Student: The target is a phasin domain-containing protein from Bacillales, possibly just one domain of it: MENQVVKVTEFCLEQMEKNTIHAFETMKQSVVSTADFLAWAQGEVQKVVDFTQQGAETFVAQLDKIKEQQLAFQKDLQKQVNSLLELFKKQA

The starting design is a 63-residue minibinder: NNLAEEIKELKEEFLELVEEWREVAGDSEDQREAVEELAGVSHIFDAVIAKTEIMDKLDDLLN

Predicted starting complex, target first:
């Protein structure tokens, strides 16, 4: 039973990491794609194109920073969970 | 740890960006549609916020 709990837990933690990466990449790509479309649709209005692209770049930088913090927090929790699982394996 | 609050603040900035881009889109149907599709991404922010709040509770239990 405890070996199955360790395996399920490790699988869940791996899936959480993949889900987090996917969520942040989706948000980033959606912002970038919309900015690119708006810039293209606005054509020769250079100030609007620059404003739209600069807004996207600024936001994506913040999104990337928070992604790194979220993944770091997740990895720290993974280490703590793995330590507890190793302790249970020793007591079993 | 206030990472969940930081993500909530980022979501607020996202919604402000969407509003600014609604003004960029103006009366253009195609541009309005693209901005409204982007606005739907707010649900992903909500999911990430919820996950982060659960992670905070787990952290509290472990420490």
């Amino acid at each position: 039973m405890e070996n199955q709990v360790v395996k399920v837990t490790e699988f869940c933690l791996e899936q959480m990491e993949k889900n987090t990466i996917h969520a942040f990449e989706t948000m980033k790509q959606s912002v970038v794609s919309t900015a690119d479309f708006l810039a293209w649709a606005q054509g020769e209005v250079q100030k609007v194109v620059d404003f739209t692209q600069q807004g996207a770049e600024t936001f994506v930088a913040q999104l990337d920073k928070i992604k790194e913090q979220q993944l770091a927090f997740q990895k720290d929790l993974q280490k703590q969970v793995n330590s507890l699982l190793e302790l249970f394996k020793k007591q079993a | 740890n206030n990472l969940a609050e930081e993500i909530k603040e980022l979501k607020e900035e996202f919604l402000e960006l969407v509003e600014e881009w609604r003004e960029v889109a103006g009366d253009s149907e195609d541009q309005r549609e693209a901005v409204e599709e982007l606005a739907g991404v707010s649900h992903i922010f909500d999911a990430v916020i919820a996950k982060t709040e659960i992670m905070d509770k787990l952290d509290d239990l472990l420490n």

How does it sit on the target?

Tutor: Every structure and outcome here is computed, and none is measured. The binder lays two helices against a helical, largely hydrophobic surface. On helix 1, Leu10, Phe14 and Leu17 gather around target Phe59, while Trp21 reaches target Val31, Thr34, Thr52 and their neighbours. On helix 2, Val41, Ile44 and Phe45 surround target Met27, and Met55 rests against target Phe73 and Leu77. Each new design is compared with the template, meaning the best design so far.

Student: If the binder carried L38A+D59F, would its predicted binding get stronger?

Tutor: No, it is predicted to weaken, so the template stays. On helix 2, binder Leu38 covers target Ser30, Val31 and Thr34, and binder Asp59 lies against target Phe73 and Leu77. The variant cannot be placed reliably, so its contacts are unknown. Alanine may leave a gap, or phenylalanine may crowd its site.

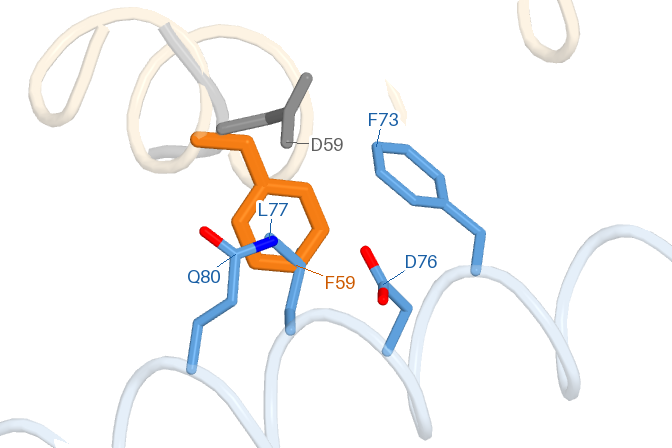
D59F laid onto the template's pose near target Phe73, Asp76 and Leu77, with the old side chain gray, the new one orange and target residues blue. Each close-up shows one of several predicted models, with close polar atoms joined by dashes; some don't hold up in repeat predictions, and the text doesn't count them.

Student: Is the V48T+L62Y variant predicted to bind worse than the template?

Tutor: Yes, worse, and it is set aside. Binder Val48 touches target Phe24, while binder Leu62, at the end of helix 2, meets target Gln80 and Leu84. No dependable pose emerges. Threonine's hydroxyl may suit the aromatic neighbour poorly, or tyrosine may be too bulky.

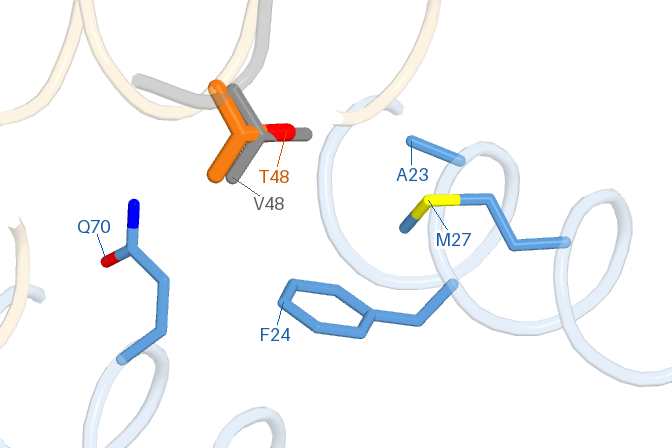
V48T laid onto the template's pose, with target Ala23, Phe24, Met27 and Gln70.

Student: Is D59S likely to strengthen binding?

Tutor: No, it is predicted to be neutral, so the binder keeps Asp59. Serine still touches target Phe73 and removes a negative charge near target Asp76, but it no longer reaches target Leu77. Less repulsion and less packing may cancel out.

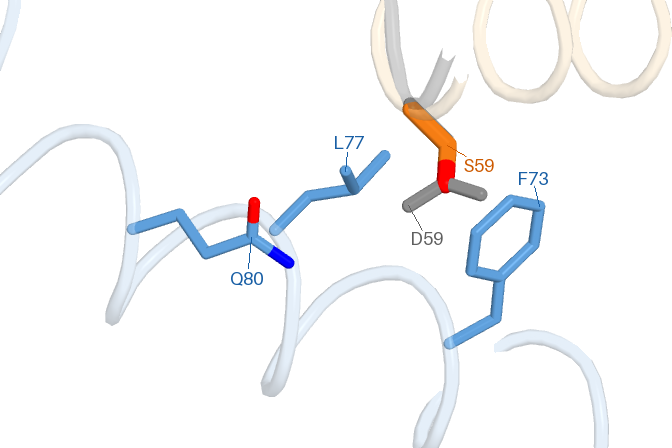
D59S beside target Phe73, Leu77 and Gln80.

Student: With I44L+F45Q, would binding get stronger?

Tutor: No, it is predicted to weaken greatly, and neither mutation is kept. Binder Ile44 contacts target Ala23, Thr26 and Met27, while binder Phe45 sits among target Met27, Phe59 and Leu63. The variant has no trustworthy pose. A polar amide plausibly fits that greasy patch badly, though leucine's different branching could also contribute.

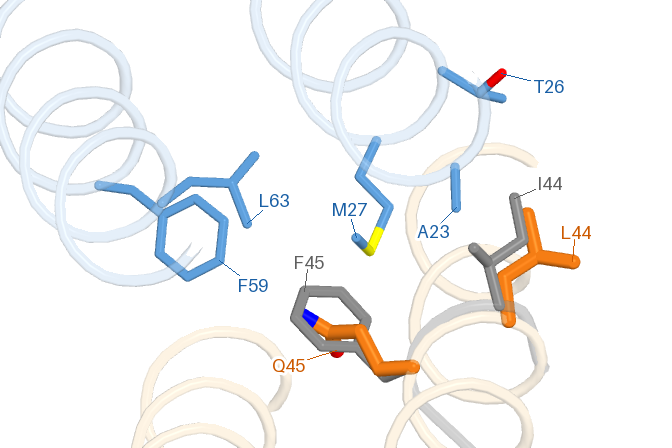
I44L+F45Q laid onto the template's pose, with target Ala23, Thr26, Met27, Phe59 and Leu63.

Student: Is E13Y+D56N worse at binding than the template?

Tutor: No, it is predicted to be better, and it becomes the template. On helix 1, Glu13 hydrogen-bonds to target Gln62, whereas Tyr13 lies against target Thr58 and Phe59. Binder Asn56 touches target Phe73 as the aspartate does, and binder Phe45 loses target Leu63. The new ring may extend the hydrophobic cluster, but this pair alone cannot assign the credit.

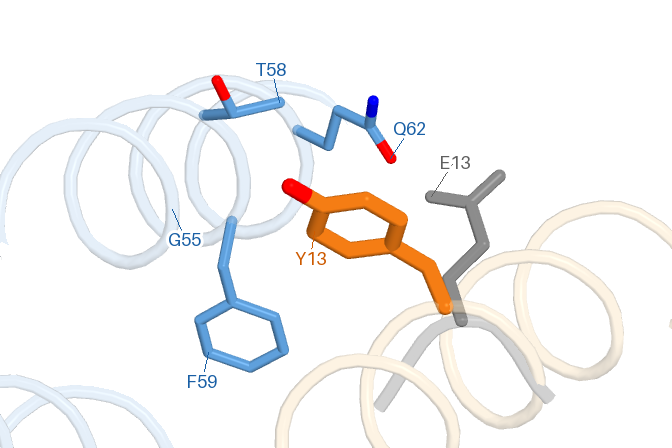
E13Y with target Gly55, Thr58, Phe59 and Gln62.

Student: Is V41I+K51Q likely to strengthen binding?

Tutor: Yes, that is the prediction, and both mutations carry forward. Binder Ile41 keeps target Met27 and adds target Ser30. Farther along helix 2, Lys51 hydrogen-bonds to target Asn19 and Thr20; Gln51 keeps the latter bond, rests on target Met16 and bonds to its backbone. Binder Leu58 also gains target Thr9 and Leu13, while binder Leu3 and Asn56 lose target Gln70 and Phe73, respectively. The shorter, neutral amide may let this end of the helix settle differently, though either mutation could be responsible.

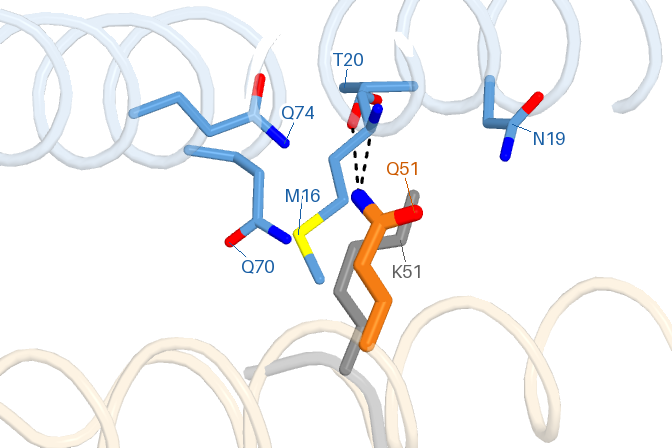
K51Q with target Met16, Asn19, Thr20, Gln70 and Gln74.

Student: If the binder carried E20D+L58I, would it bind more strongly?

Tutor: No, predicted binding stays about the same, and the template is unchanged. Binder Asp20 still meets target Phe51, and binder Ile58 retains target Thr9, Leu13 and Leu77. Binder Leu62 picks up target Val81, but these conservative swaps seem to do much the same job as before.

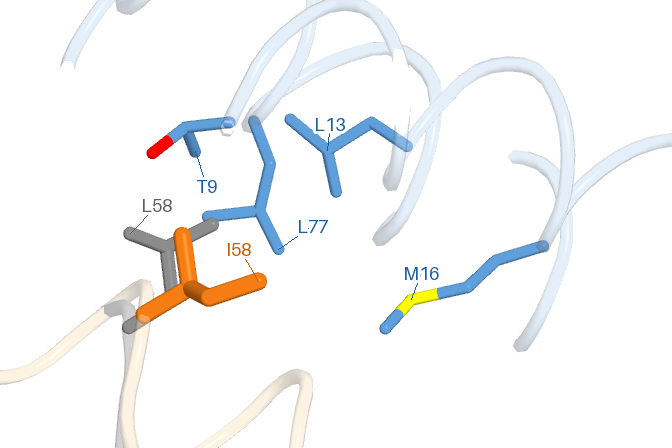
L58I among target Thr9, Leu13, Met16 and Leu77.

Student: Is the Q51H variant a worse binder than the template?

Tutor: No, they are computed to be comparable, so the binder keeps Gln51. Histidine stays against target Met16 but trades the hydrogen bonds to that backbone and target Thr20 for one to target Gln74. Binder Gln31 gains target Phe37, while binder Leu58 loses its packing. The gains may offset the losses.

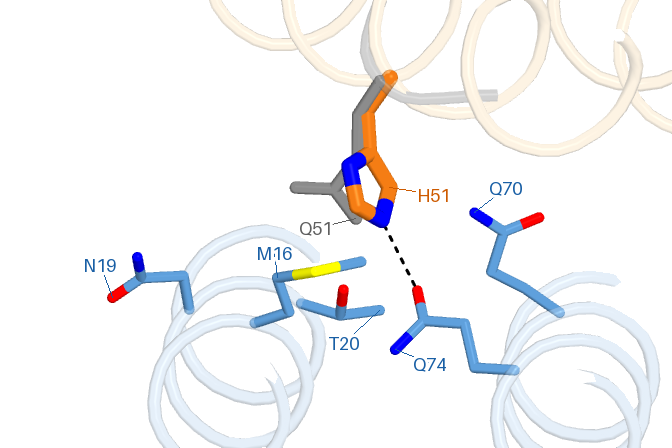
Q51H near target Met16, Thr20 and Gln74.

Student: Is I41V+D59S likely to improve binding?

Tutor: No, it is predicted to be neutral and is not adopted. Both smaller residues give up some reach: binder Val41 keeps target Met27 but loses target Ser30, and binder Ser59 keeps only target Phe73. Binder Leu58 also leaves target Leu77, and binder Asn63 loses its hydrogen bond to target Gln80. These contacts may matter little, or relief from target Asp76's charge may compensate.

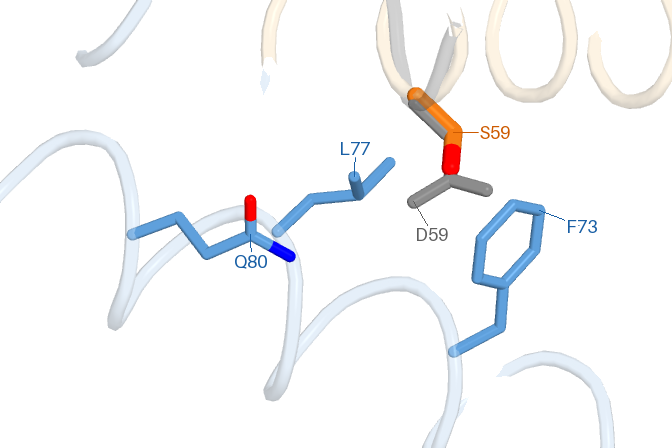
D59S with target Phe73, Leu77 and Gln80.

Student: Would Q31E make binding stronger?

Tutor: Yes, it is predicted to get stronger, and this design becomes the template. Early in helix 2, Glu31 touches target Leu38 and Ala41 and hydrogen-bonds to target Gln42, just as glutamine does. A carboxylate may accept that bond more strongly, but the unchanged contacts do not explain the gain.

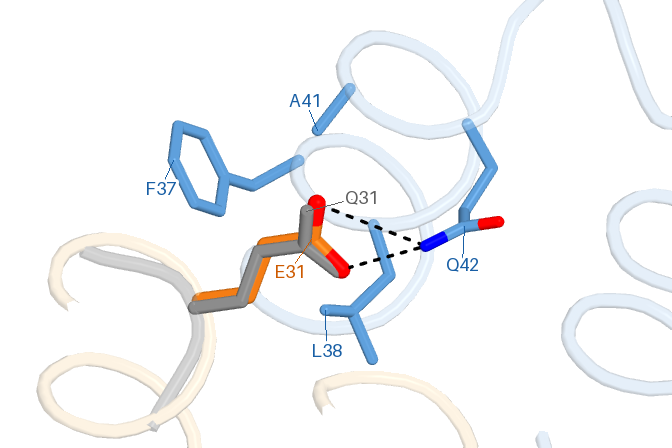
Q31E with target Phe37, Leu38, Ala41 and Gln42.

Student: Does F45Y+N56P bind worse than the template?

Tutor: Yes, far worse in the prediction, so it is dropped. Binder Phe45 nestles against target Met27 and Phe59, while binder Asn56 only grazes target Phe73. There is no reliable pose for the variant. Tyrosine may bury an unpaired hydroxyl, and proline, lacking a backbone amide hydrogen, may disrupt helix 2.

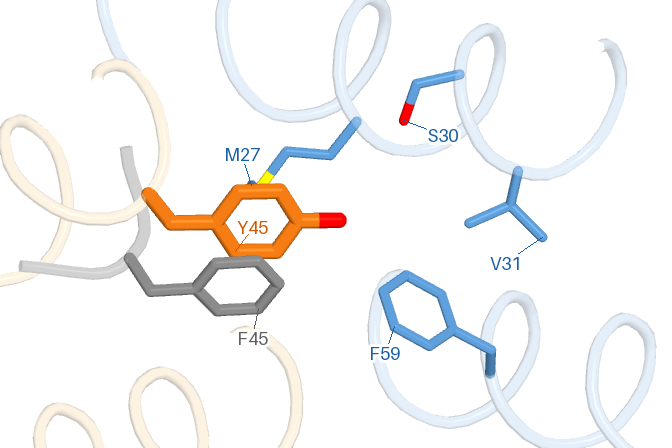
F45Y near target Met27, Ser30, Val31 and Phe59.

Student: Is I41V alone likely to strengthen binding?

Tutor: No, it is expected to be neutral, and the binder keeps Ile41. Valine holds on to target Met27 and loses target Ser30, so that extra contact appears dispensable. This points to K51Q as the likelier source of the gain from V41I+K51Q.

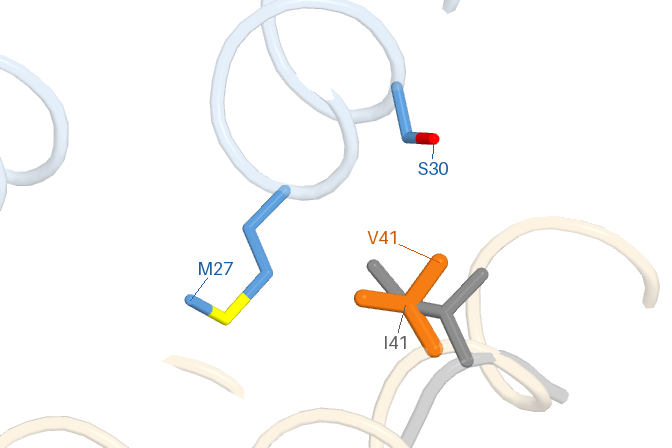
I41V beside target Met27 and Ser30.

Student: If the binder carried Y13E+I41V, would binding get stronger?

Tutor: No, it is predicted to weaken, so the template stays. In this template, binder Tyr13 covers target Thr58 and Phe59 and hydrogen-bonds to the backbone of target Gly55. Glutamate merely brushes target Phe59 and Gln62. Binder Val41 again loses target Ser30, and some packing changes elsewhere. Since I41V alone is neutral, losing the tyrosine is the probable cause.

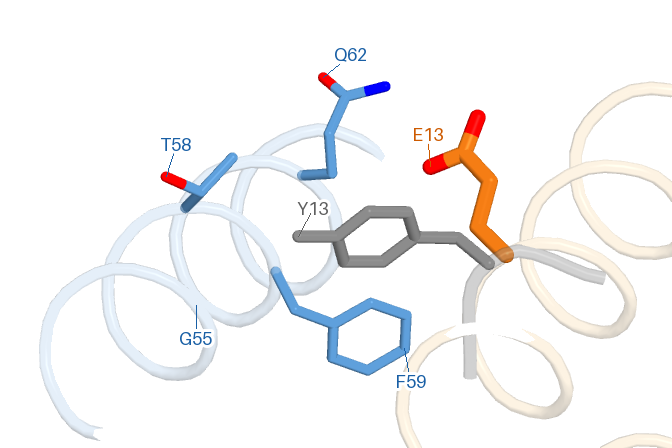
Y13E with target Gly55, Thr58, Phe59 and Gln62.

Student: Is the F45W variant worse at binding than the template?

Tutor: Yes, it is predicted to be far worse and is not kept. Binder Trp45 retains target Met27 but loses target Phe59, and the binder shifts. Its Tyr13 loses target Thr58 and the bond to target Gly55, and its Leu17 also leaves that glycine. Binder Trp21 and Met55 gain target Phe37 and Met16, respectively. In this design, the larger ring seems to unseat part of helix 1.

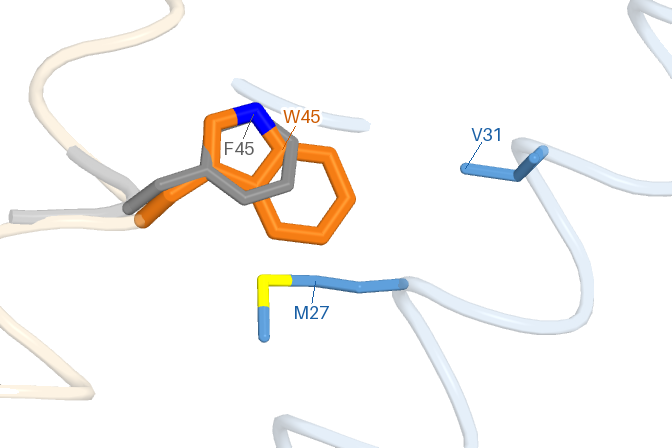
F45W with target Met27 and Val31, the old binder laid onto the new pose.

Student: Is L38Y+I54Q likely to strengthen binding?

Tutor: No, predicted binding falls sharply, and the template stands. Binder Tyr38 meets the same target Ser30, Val31 and Thr34 as leucine. Binder Ile54 rests on target Met16, whereas Gln54 finds no lasting partner. Binder Trp21 also loses target Ala56, and binder Leu58 loses target Thr9 and Leu13. Crowding by tyrosine, lost hydrophobic cover from isoleucine, or both could account for it.

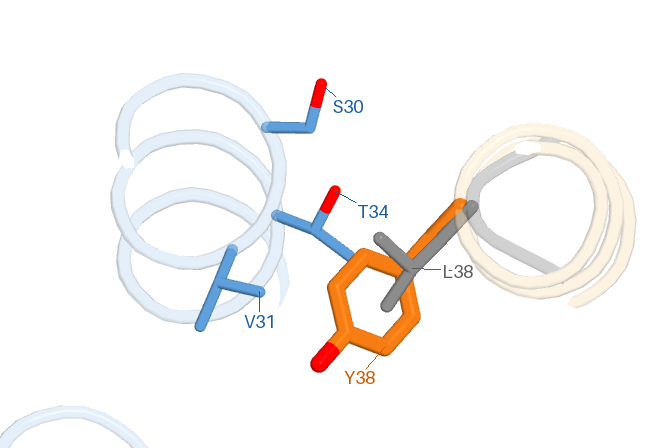
L38Y against target Ser30, Val31 and Thr34.

Student: With L38F+F45E, would the binder hold on more strongly?

Tutor: No, it is modelled as much weaker and is discarded. With no credible pose, new contacts are unknown. Glutamate would put a charge where binder Phe45 meets target Met27 and Phe59, which is probably costly. Phenylalanine might also overfill binder Leu38's place beside target Val31.

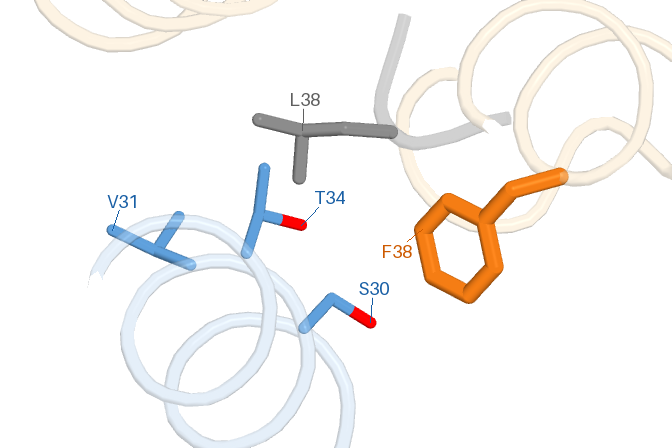
L38F laid onto the template's pose, with target Ser30, Val31 and Thr34.

Student: Is E6S+F45W worse at binding than the template?

Tutor: No, it is predicted to be better, and it becomes the template. On helix 1, Glu6 lies against target Ile66, which Ser6 hardly reaches. Binder Trp45 now contacts both target Met27 and Phe59. Binder Leu3 gains target Gln70 and binder Leu17 gains target Phe59, while binder Ile41 loses target Ser30. Since F45W alone fares so badly, serine evidently matters here, perhaps by letting the helices settle around the larger ring. The contacts do not show how, and without E6S alone we cannot say that tryptophan itself helps.

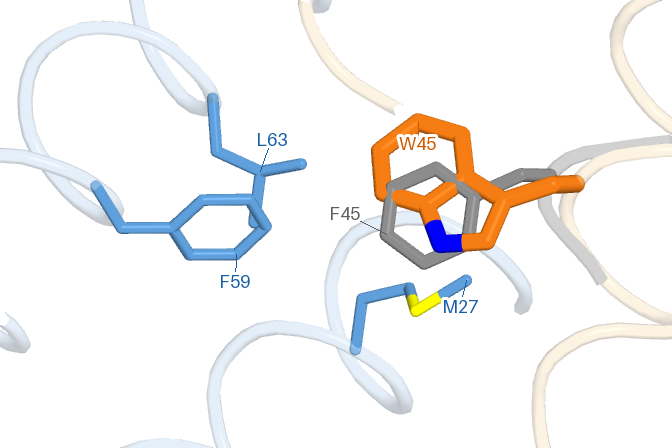
F45W with target Met27, Phe59 and Leu63.

Student: Is F14Y+W21F likely to strengthen binding?

Tutor: No, it is predicted to weaken it, so neither mutation is kept. Binder Tyr14 retains target Val31 and Phe59 and adds target Ser30. Binder Trp21 spans target Val31, Thr34, Ala35, Leu38, Thr52 and Ala56, but phenylalanine reaches only target Thr34 and Phe37. Losing that broad footprint is a plausible cause, although the new hydroxyl may also cost something.

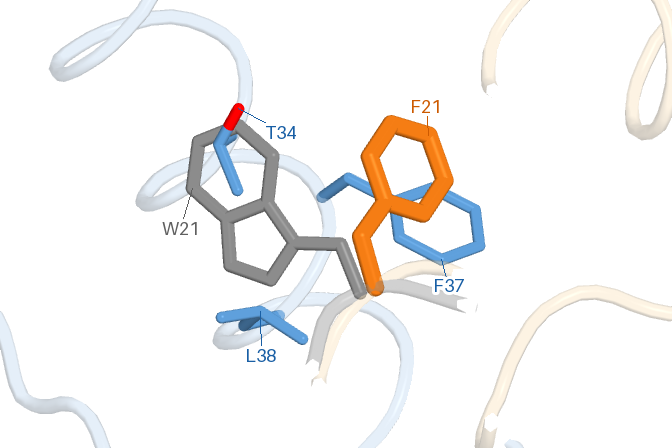
W21F with target Thr34, Phe37 and Leu38, the old binder laid onto the new pose.

Student: Which design is best overall?

Tutor: The one carrying E6S+E13Y+Q31E+V41I+F45W+K51Q+D56N. It is predicted to bind far better than the start, with a confidently modelled interface. Its sequence is: NNLAESIKELKEYFLELVEEWREVAGDSEDEREAVEELAGISHIWDAVIAQTEIMNKLDDLLN

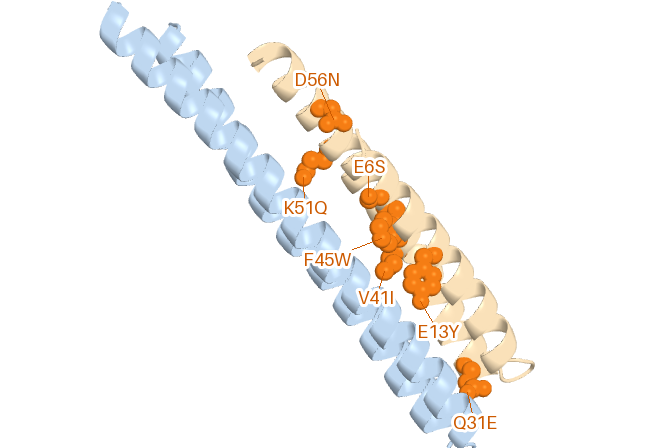
The final complex, with the target pale blue, the binder pale orange and side chains that differ from the start as orange spheres.

Student: So what does this target want from a binder?

Tutor: The predictions favor a long hydrophobic face across both helices. On helix 1, that means Leu10, Phe14 and Leu17 around target Phe59, tyrosine over glutamate at 13, and probably a broad ring at 21. On helix 2, they favor aliphatic residues at 38, 44, 48 and 54, although that evidence comes from paired mutations. Binder position 45 suits a hydrophobic aromatic ring reaching both target Met27 and Phe59: phenylalanine, or tryptophan when Ser6 accompanies it.

Among the binder's polar contacts, they favor glutamate at 31, facing target Gln42, and glutamine or histidine at 51, beside target Met16. Binder positions 20, 41, 58 and 59 tolerate modest swaps. They disfavor F45W alone, along with designs that put glutamine, glutamate or tyrosine at 45, shrink or enlarge binder Leu38, make the hydrophobic face more polar, or place proline within helix 2.